The target was Se29, from Alphabaculovirus: MNDVVEALTLAQIFTSLRLYHRAISCYNLAVHFFNLLKAHKQLDGSIIKMIDEKILKCVKKCQKLKNTIFINQSTKHYNQSTKQIFTLL

The starting binder was a nanobody: QVQLVESGGGSVQAGGSLRLSCAASGSTSSIYVNGWFRQAPGKEREGVAALFRSTGQTYYADSVKGRFTVSLDNAKNTVYLQMNSLKPEDTALYYCAAYPARPGRRQPFSYIDYWGQGTQVTVSA

The two are predicted to dock like this:
Amino acid sequence: MNDVVEALTLAQIFTSLRLYHRAISCYNLAVHFFNLLKAHKQLDGSIIKMIDEKILKCVKKCQKLKNTIFINQSTKHYNQSTKQIFTLL
Amino acid sequence: QVQLVESGGGSVQAGGSLRLSCAASGSTSSIYVNGWFRQAPGKEREGVAALFRSTGQTYYADSVKGRFTVSLDNAKNTVYLQMNSLKPEDTALYYCAAYPARPGRRQPFSYIDYWGQGTQVTVSA
């Protein structure tokens, strides 16, 4: 229980600090702990559905962070290319 | 269950220093992360620093790294943000936050966070 809550809290904090790779690692860790919880027998179906919804949210958060990293890298390459052209003129 | 009160804000010229304090009361033994956040006019709230109580590890936003230091006085249940080499860009309302390790009793698998009221920091050129 605490392992999942800790991982989600760390993911939120790292996101707010713009430490996106660390945030992704924490969301992946949260998904790992959620999957361990689901492996326990005798969980009620409504609890399993709640866990699956939380896993989906983590996966969506990871995708958003990966997109942010990609956009930032693409913007950096564009600016460097523009700077190089300007310098050559 | 946790109350946070910030203090130490004020006005300072660029290059100056301020120390913010965040006094915590209530169930403070459950806190495993303390954070500092800020919000400038017209901008979204952003994270500034975090301190992980279990390890003592600290993390900083790139914009403040090397200038700001977060620390904890366990005896006083007070978290500090030492801000050196202040710039006009550091002007913002500063908030402290506390993150307990325990999930909410009514909503399992949900995190809980606590926030102070904020303290204003103004840095003039």
């Amino acid at each position: 229980m605490n392992d999942v809550v800790e991982a989600l809290t760390l993911a939120q904090i790292f996101t707010s600090l713009r430490l996106y790779h660390r945030a992704i690692s924490c969301y992946n860790l949260a998904v790992h702990f959620f999957n361990l919880l689901k492996a326990h027998k005798q969980l009620d179906g409504s609890i399993i559905k709640m866990i699956d919804e939380k896993i989906l949210k983590c996966v969506k958060k990871c995708q958003k962070l990966k997109n942010t990293i990609f956009i930032n890298q693409s913007t950096k390459h564009y600016n460097q290319s523009t700077k190089q052209i300007f310098t050559l003129l | 269950q946790v109350q946070l009160v910030e203090s130490g804000g004020g006005s300072v010229q660029a290059g100056g220093s301020l120390r913010l304090s965040c006094a915590a009361s209530g169930s403070t033994s459950s806190i495993y992360v303390n954070g500092w956040f800020r919000q400038a006019p017209g901008k979204e709230r952003e994270g500034v620093a975090a301190l992980f109580r279990s390890t003592g590890q600290t993390y900083y936003a790139d914009s403040v790294k090397g200038r700001f230091t977060v620390s904890l006085d366990n005896a006083k249940n007070t978290v500090y943000l030492q801000m050196n080499s202040l710039k006009p860009e550091d002007t913002a309302l500063y908030y402290c936050a506390a993150y307990p390790a325990r999930p909410g009793r009514r909503q399992p698998f949900s995190y809980i966070d606590y926030w102070g009221q904020g303290t204003q920091v103004t840095v003039s050129a």

The site was mostly helical. It included the target's hydrophobic L10, I13 and F14, the polar E6, T9 and Q12 among them, and a further patch around F34, L37, M50 and I51. Residues are numbered sequentially along each chain, not by an antibody scheme. All structures and binding changes came from computation, not experiment.

## Design 1

Changing Y to Q at position 59, in CDR2, gave a large predicted loss. The tyrosine had rested against the target's F14, L19 and R22, and with glutamine no reliable pose emerged. The broad aromatic surface probably mattered.

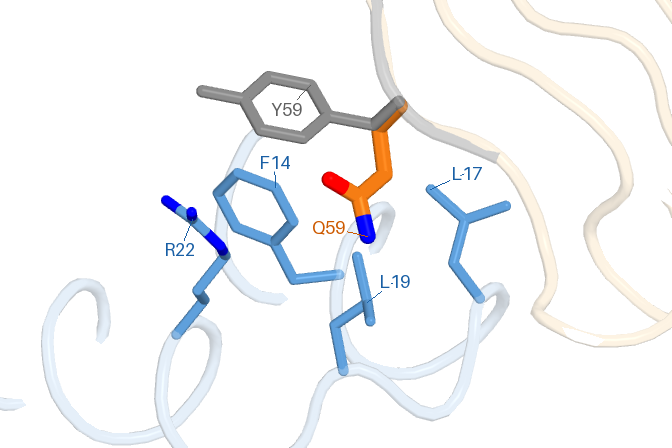
Y to Q at position 59, overlaid on the parent pose near F14, L19 and R22, with the old side chain gray, the new orange and target residues blue. Only one of the repeated predictions is pictured each time, with dashes for its possible hydrogen bonds; the text follows the consensus of the predictions, so the two can differ.

## Design 2

Combining Y to R at position 32, Y to Q at 59 and Y to S at 111 was strongly disfavored by the calculation. Y32 and Y111 had hydrogen-bonded to the target's T9 and Q12, respectively. The pose became uncertain, as it had with Q59 alone.

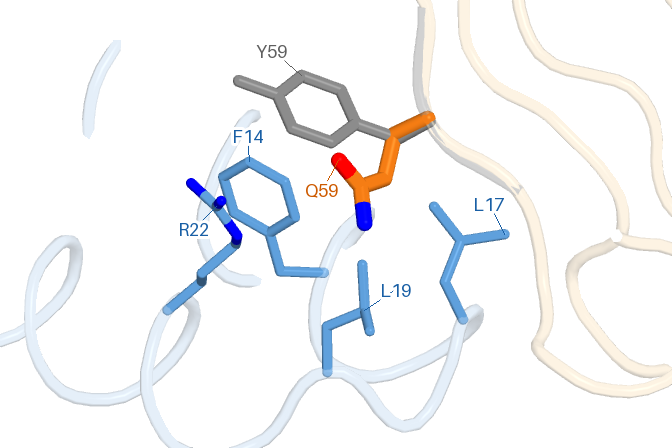
Y to Q at position 59, overlaid on the parent pose near target F14, L19 and R22.

## Design 3

F to L at position 52 was expected to reduce affinity sharply. The ring had covered the target's L10 and F14, and the leucine version could not be placed confidently. Perhaps the smaller side chain covered too little in this background.

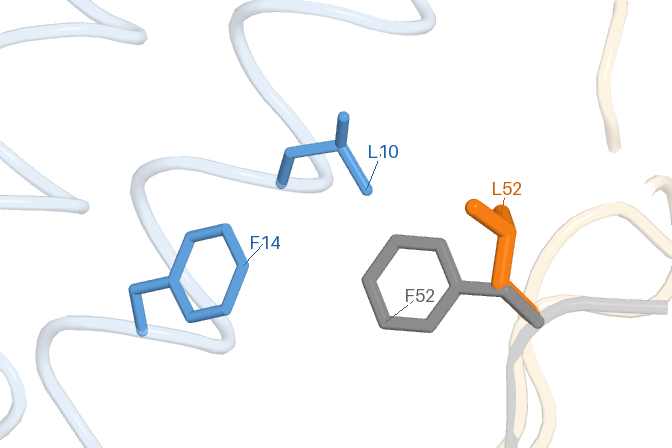
F to L at position 52, overlaid on the parent pose beside target L10 and F14.

## Design 4

Y to P at position 111, in CDR3, brought a predicted gain. Tyrosine's hydrogen bond and packing with target Q12 gave way to proline lying against L8 and T9. The compact ring may have fitted the helix while stiffening the loop. This design became the parent sequence.

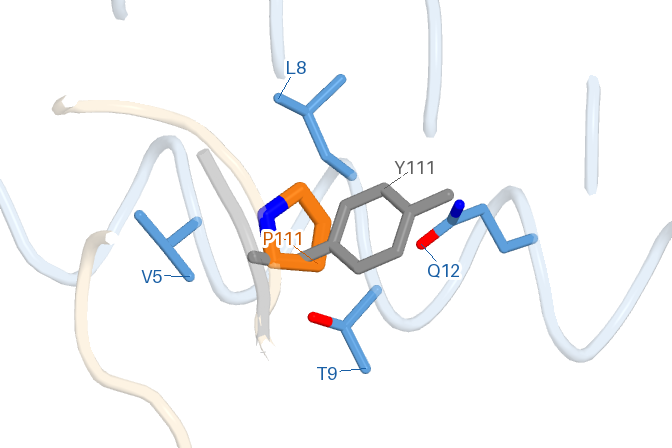
Y to P at position 111, with target V5, L8, T9 and Q12.

## Design 5

With Y to R at position 32, Y to M at 59 and P to E at 111, a much weaker binder was expected. The replaced rings had contacted the target from E6 to R22. No dependable pose remained, and the blame could not be divided.

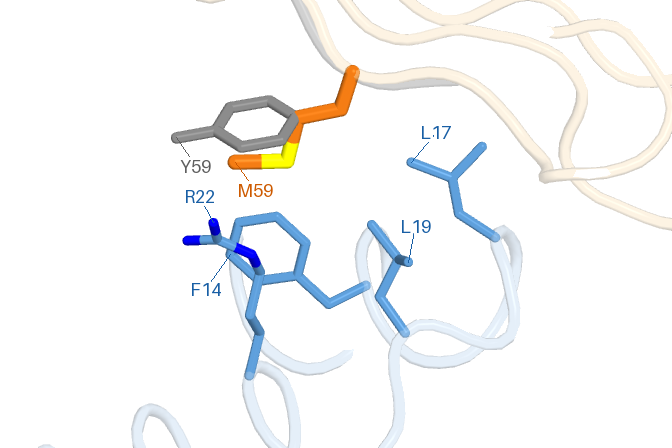
Y to M at position 59, overlaid on the parent pose near target F14, L19 and R22.

## Design 6

Y to N at position 99 was predicted to be harmful. Tyrosine had leaned on the target's T9 and I13, whereas asparagine only grazed T9. The binder moved, and a new hydrogen bond from its Y32 to target E6 apparently did not compensate.

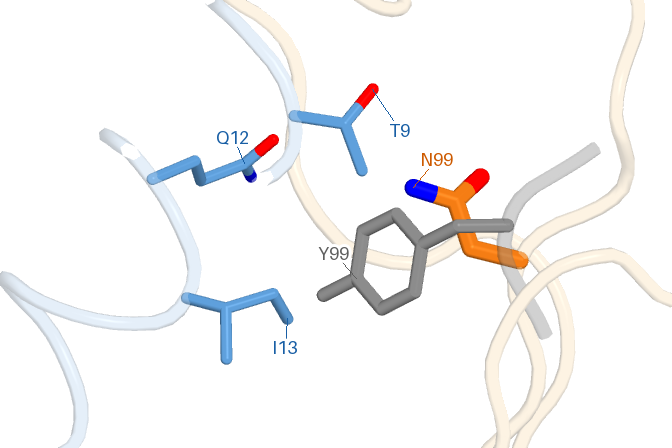
Y to N at position 99, with target T9, Q12 and I13.

## Design 7

R to G at position 102 was disfavored by the calculation. Arginine had merely brushed target V5, and glycine made no lasting contact. So little contact hardly explained the result, though glycine may have loosened CDR3.

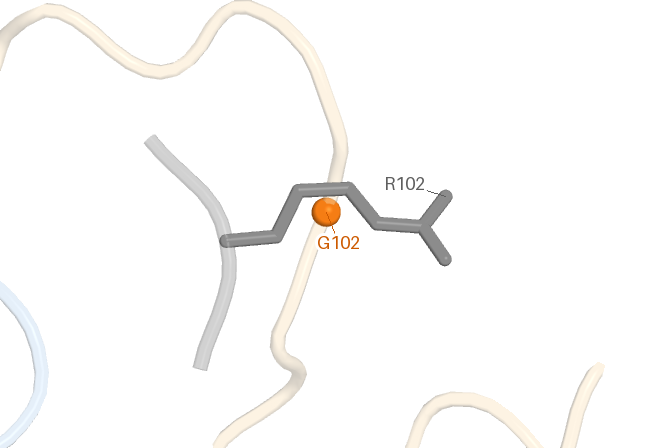
R to G at position 102, with no target residue close enough to show.

## Design 8

P to G at position 111 produced a large predicted loss. Proline's packing on target L8 and T9 was gone, and no convincing pose formed. Glycine offered neither a side chain nor backbone restraint, and either could have mattered.

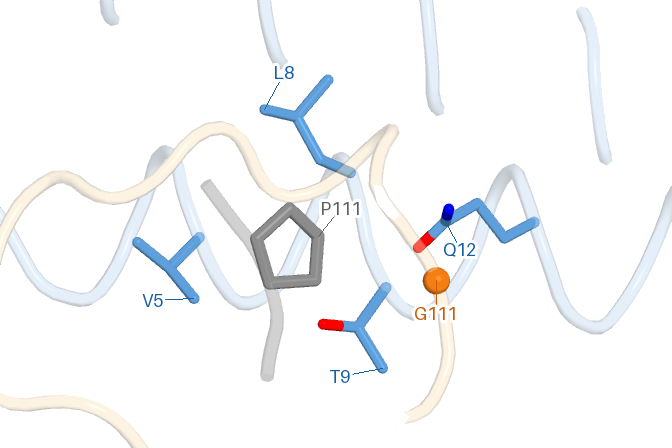
P to G at position 111, overlaid on the parent pose near target L8 and T9.

## Design 9

Together, Y to D at position 99, Q to M at 107 and F to W at 109 were predicted to be very harmful. In a shifted pose, D99 lost target I13, and W109 lay on K57, C58 and K61 instead of M1, F34 and I51. M107 reached the target's V4, L8, F34 and K54, seemingly without making up the difference.

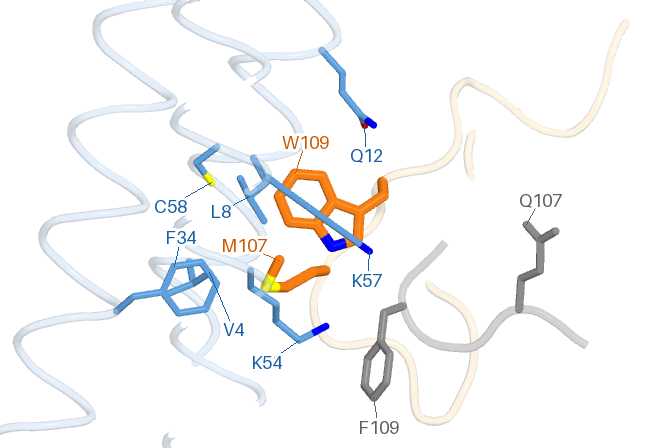
F to W at position 109 and Q to M at 107, with the old binder overlaid on the new pose near target F34, K54 and C58.

## Design 10

F to Q at position 52, Y to M at 99 and S to F at 110 left predicted affinity about the same. The binder repositioned: Q52 hydrogen-bonded to target E6 instead of packing on L10, and M99 kept T9 but lost I13. F110 traded a hydrogen bond to target K54 for a backbone one to Q12 and packing on K61. Gains and losses may have cancelled, and the parent sequence stayed.

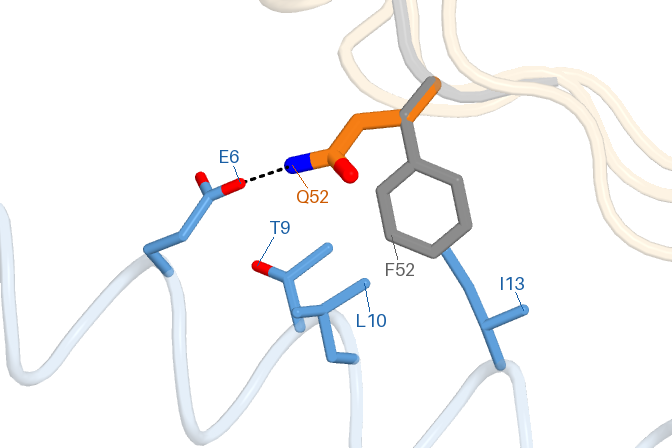
F to Q at position 52, with the old binder overlaid on the new pose near target E6 and L10.

## Design 11

G to D at position 104 was expected to enhance affinity. Neither residue held any contact with the target. Elsewhere, the binder's F109 picked up target V4, while its E46 lost a salt bridge to R18. The contacts gave no clear explanation, but this became the parent sequence.

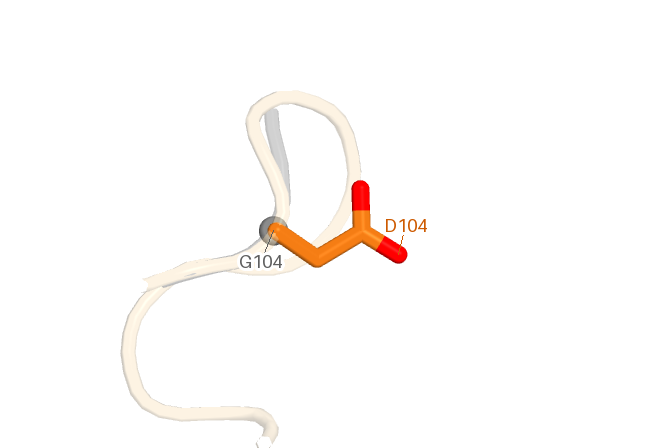
G to D at position 104, with no target residue near enough to draw.

## Design 12

P to N at position 111 gave a predicted loss. Asparagine hydrogen-bonded to target Q12, as tyrosine once had, but gave up L8 and T9, and the binder's P108 left target M50. Proline's fit again seemed worth more than that bond.

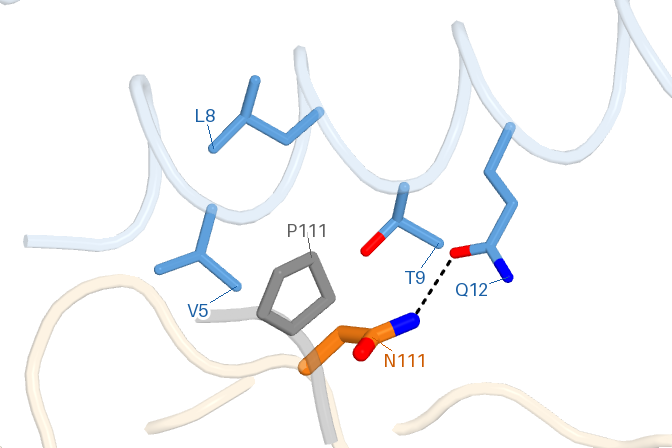
P to N at position 111, with target L8, T9 and Q12.

## Design 13

A to N at position 50, Y to M at 59 and Y to W at 99 were heavily disfavored by the calculation. A50 had sat just within reach of target I13 and L17, while both tyrosines had packed against the site. Crowding or lost packing was plausible, but no trustworthy pose was available to decide.

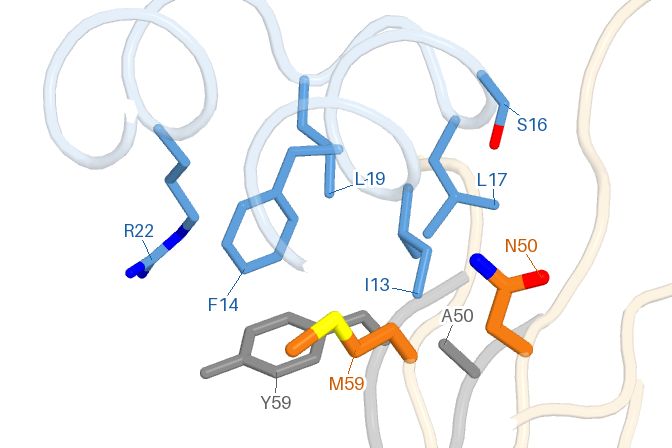
Y to M at position 59 and A to N at 50, with target I13, F14, L17 and R22.

## Design 14

Y to F at position 32, F to L at 52 and S to D at 110 were together favored by the calculation. F32 added target T9 to its contacts with E6 and L10, and D110 turned a faint contact with target K54 into a salt bridge. L52 lost target F14 and scarcely reached L10. Leucine had been costly in design 3, so the other edits or the newer background may have offset it. All three entered the parent sequence, none with separate credit.

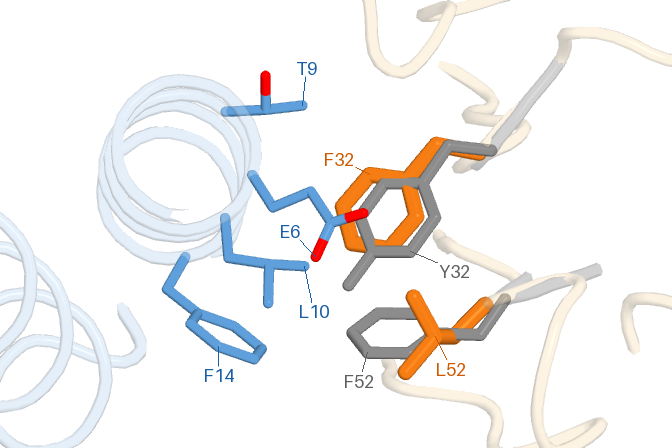
Y to F at position 32 and F to L at 52, with target E6, T9, L10 and F14.

## Design 15

V to K at position 33 was expected to make a weaker binder. Lysine still touched target I13, but the pose moved, with the binder's F32 losing E6 and L10 and its Y59 losing R22. A long, charged side chain probably suited this hydrophobic spot poorly.

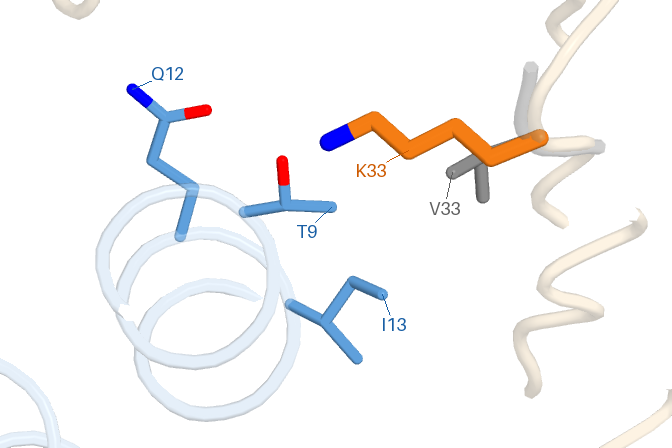
V to K at position 33, with the old binder overlaid on the new pose near target I13.

## Design 16

A to Y at position 101 was predicted to be harmless but no help. Where alanine had made only glancing contacts, tyrosine packed against target N2 and E6 and hydrogen-bonded to E6. However, the binder's F32 lost L10 and its P103 lost V5, perhaps cancelling the benefit. The edit was not kept.

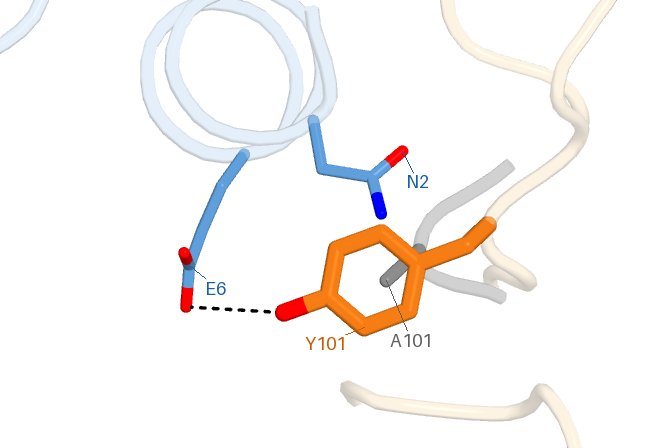
A to Y at position 101, beside target N2 and E6.

## Design 17

F to Y at position 32, Y to N at 59 and F to L at 109 were expected to reduce affinity greatly. Y59 had covered target F14 and R22, and F109 the patch around F34. With no credible pose, the loss of either ring remained a possible cause.

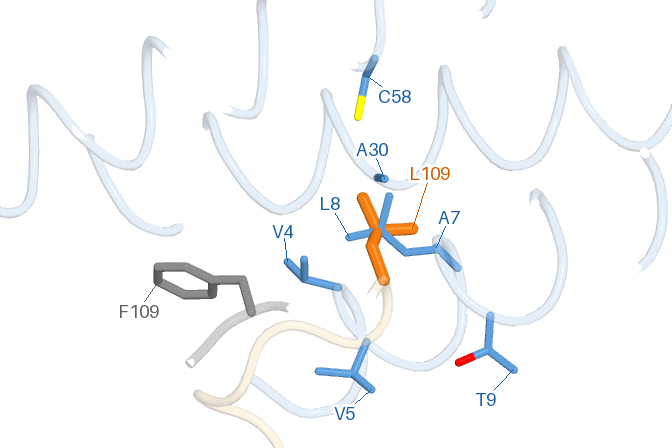
F to L at position 109, overlaid on the parent pose near target V4, L8, A30 and C58.

## Design 18

R to S at position 106 made no appreciable difference to predicted affinity. Neither side chain engaged the target steadily, and the parent sequence was retained.

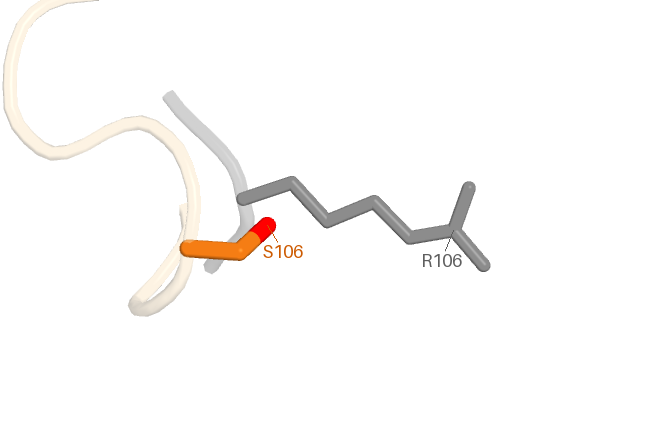
R to S at position 106, with no target residue within drawing range.

## What the predictions favored

The best was design 14, expected to be a much stronger binder than the start, with a confidently modelled interface: QVQLVESGGGSVQAGGSLRLSCAASGSTSSIFVNGWFRQAPGKEREGVAALLRSTGQTYYADSVKGRFTVSLDNAKNTVYLQMNSLKPEDTALYYCAAYPARPDRRQPFDPIDYWGQGTQVTVSA

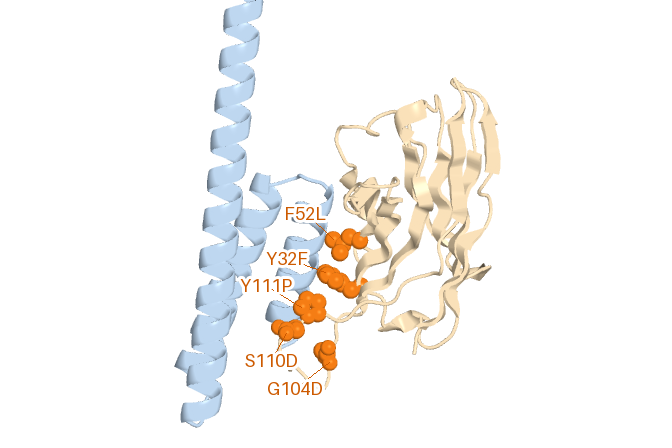
The final complex, with the target pale blue, the binder pale orange and side chains changed from the start as orange spheres.

The predictions favored rings and hydrophobic side chains along the target's helical face: F32 on E6, T9 and L10, V33 on I13, Y99 on T9 and I13, and Y59 on F14 and R22. The binder's framework held target S16 through F37 and the G47 backbone.

In CDR3, F109 covered the target's hydrophobic patch around F34, although it was never edited alone. Proline was the preferred residue at 111, against target L8 and T9. An acid at 110 paired with target K54 as part of a favored combination, and aspartate at 104 helped for unclear reasons. Position 52 depended on context.

The calculation argued against replacing Y59, putting a small polar residue at 99, lysine at 33, or glycine at 102 or 111. New hydrogen bonds that came at the expense of existing packing brought no predicted gain.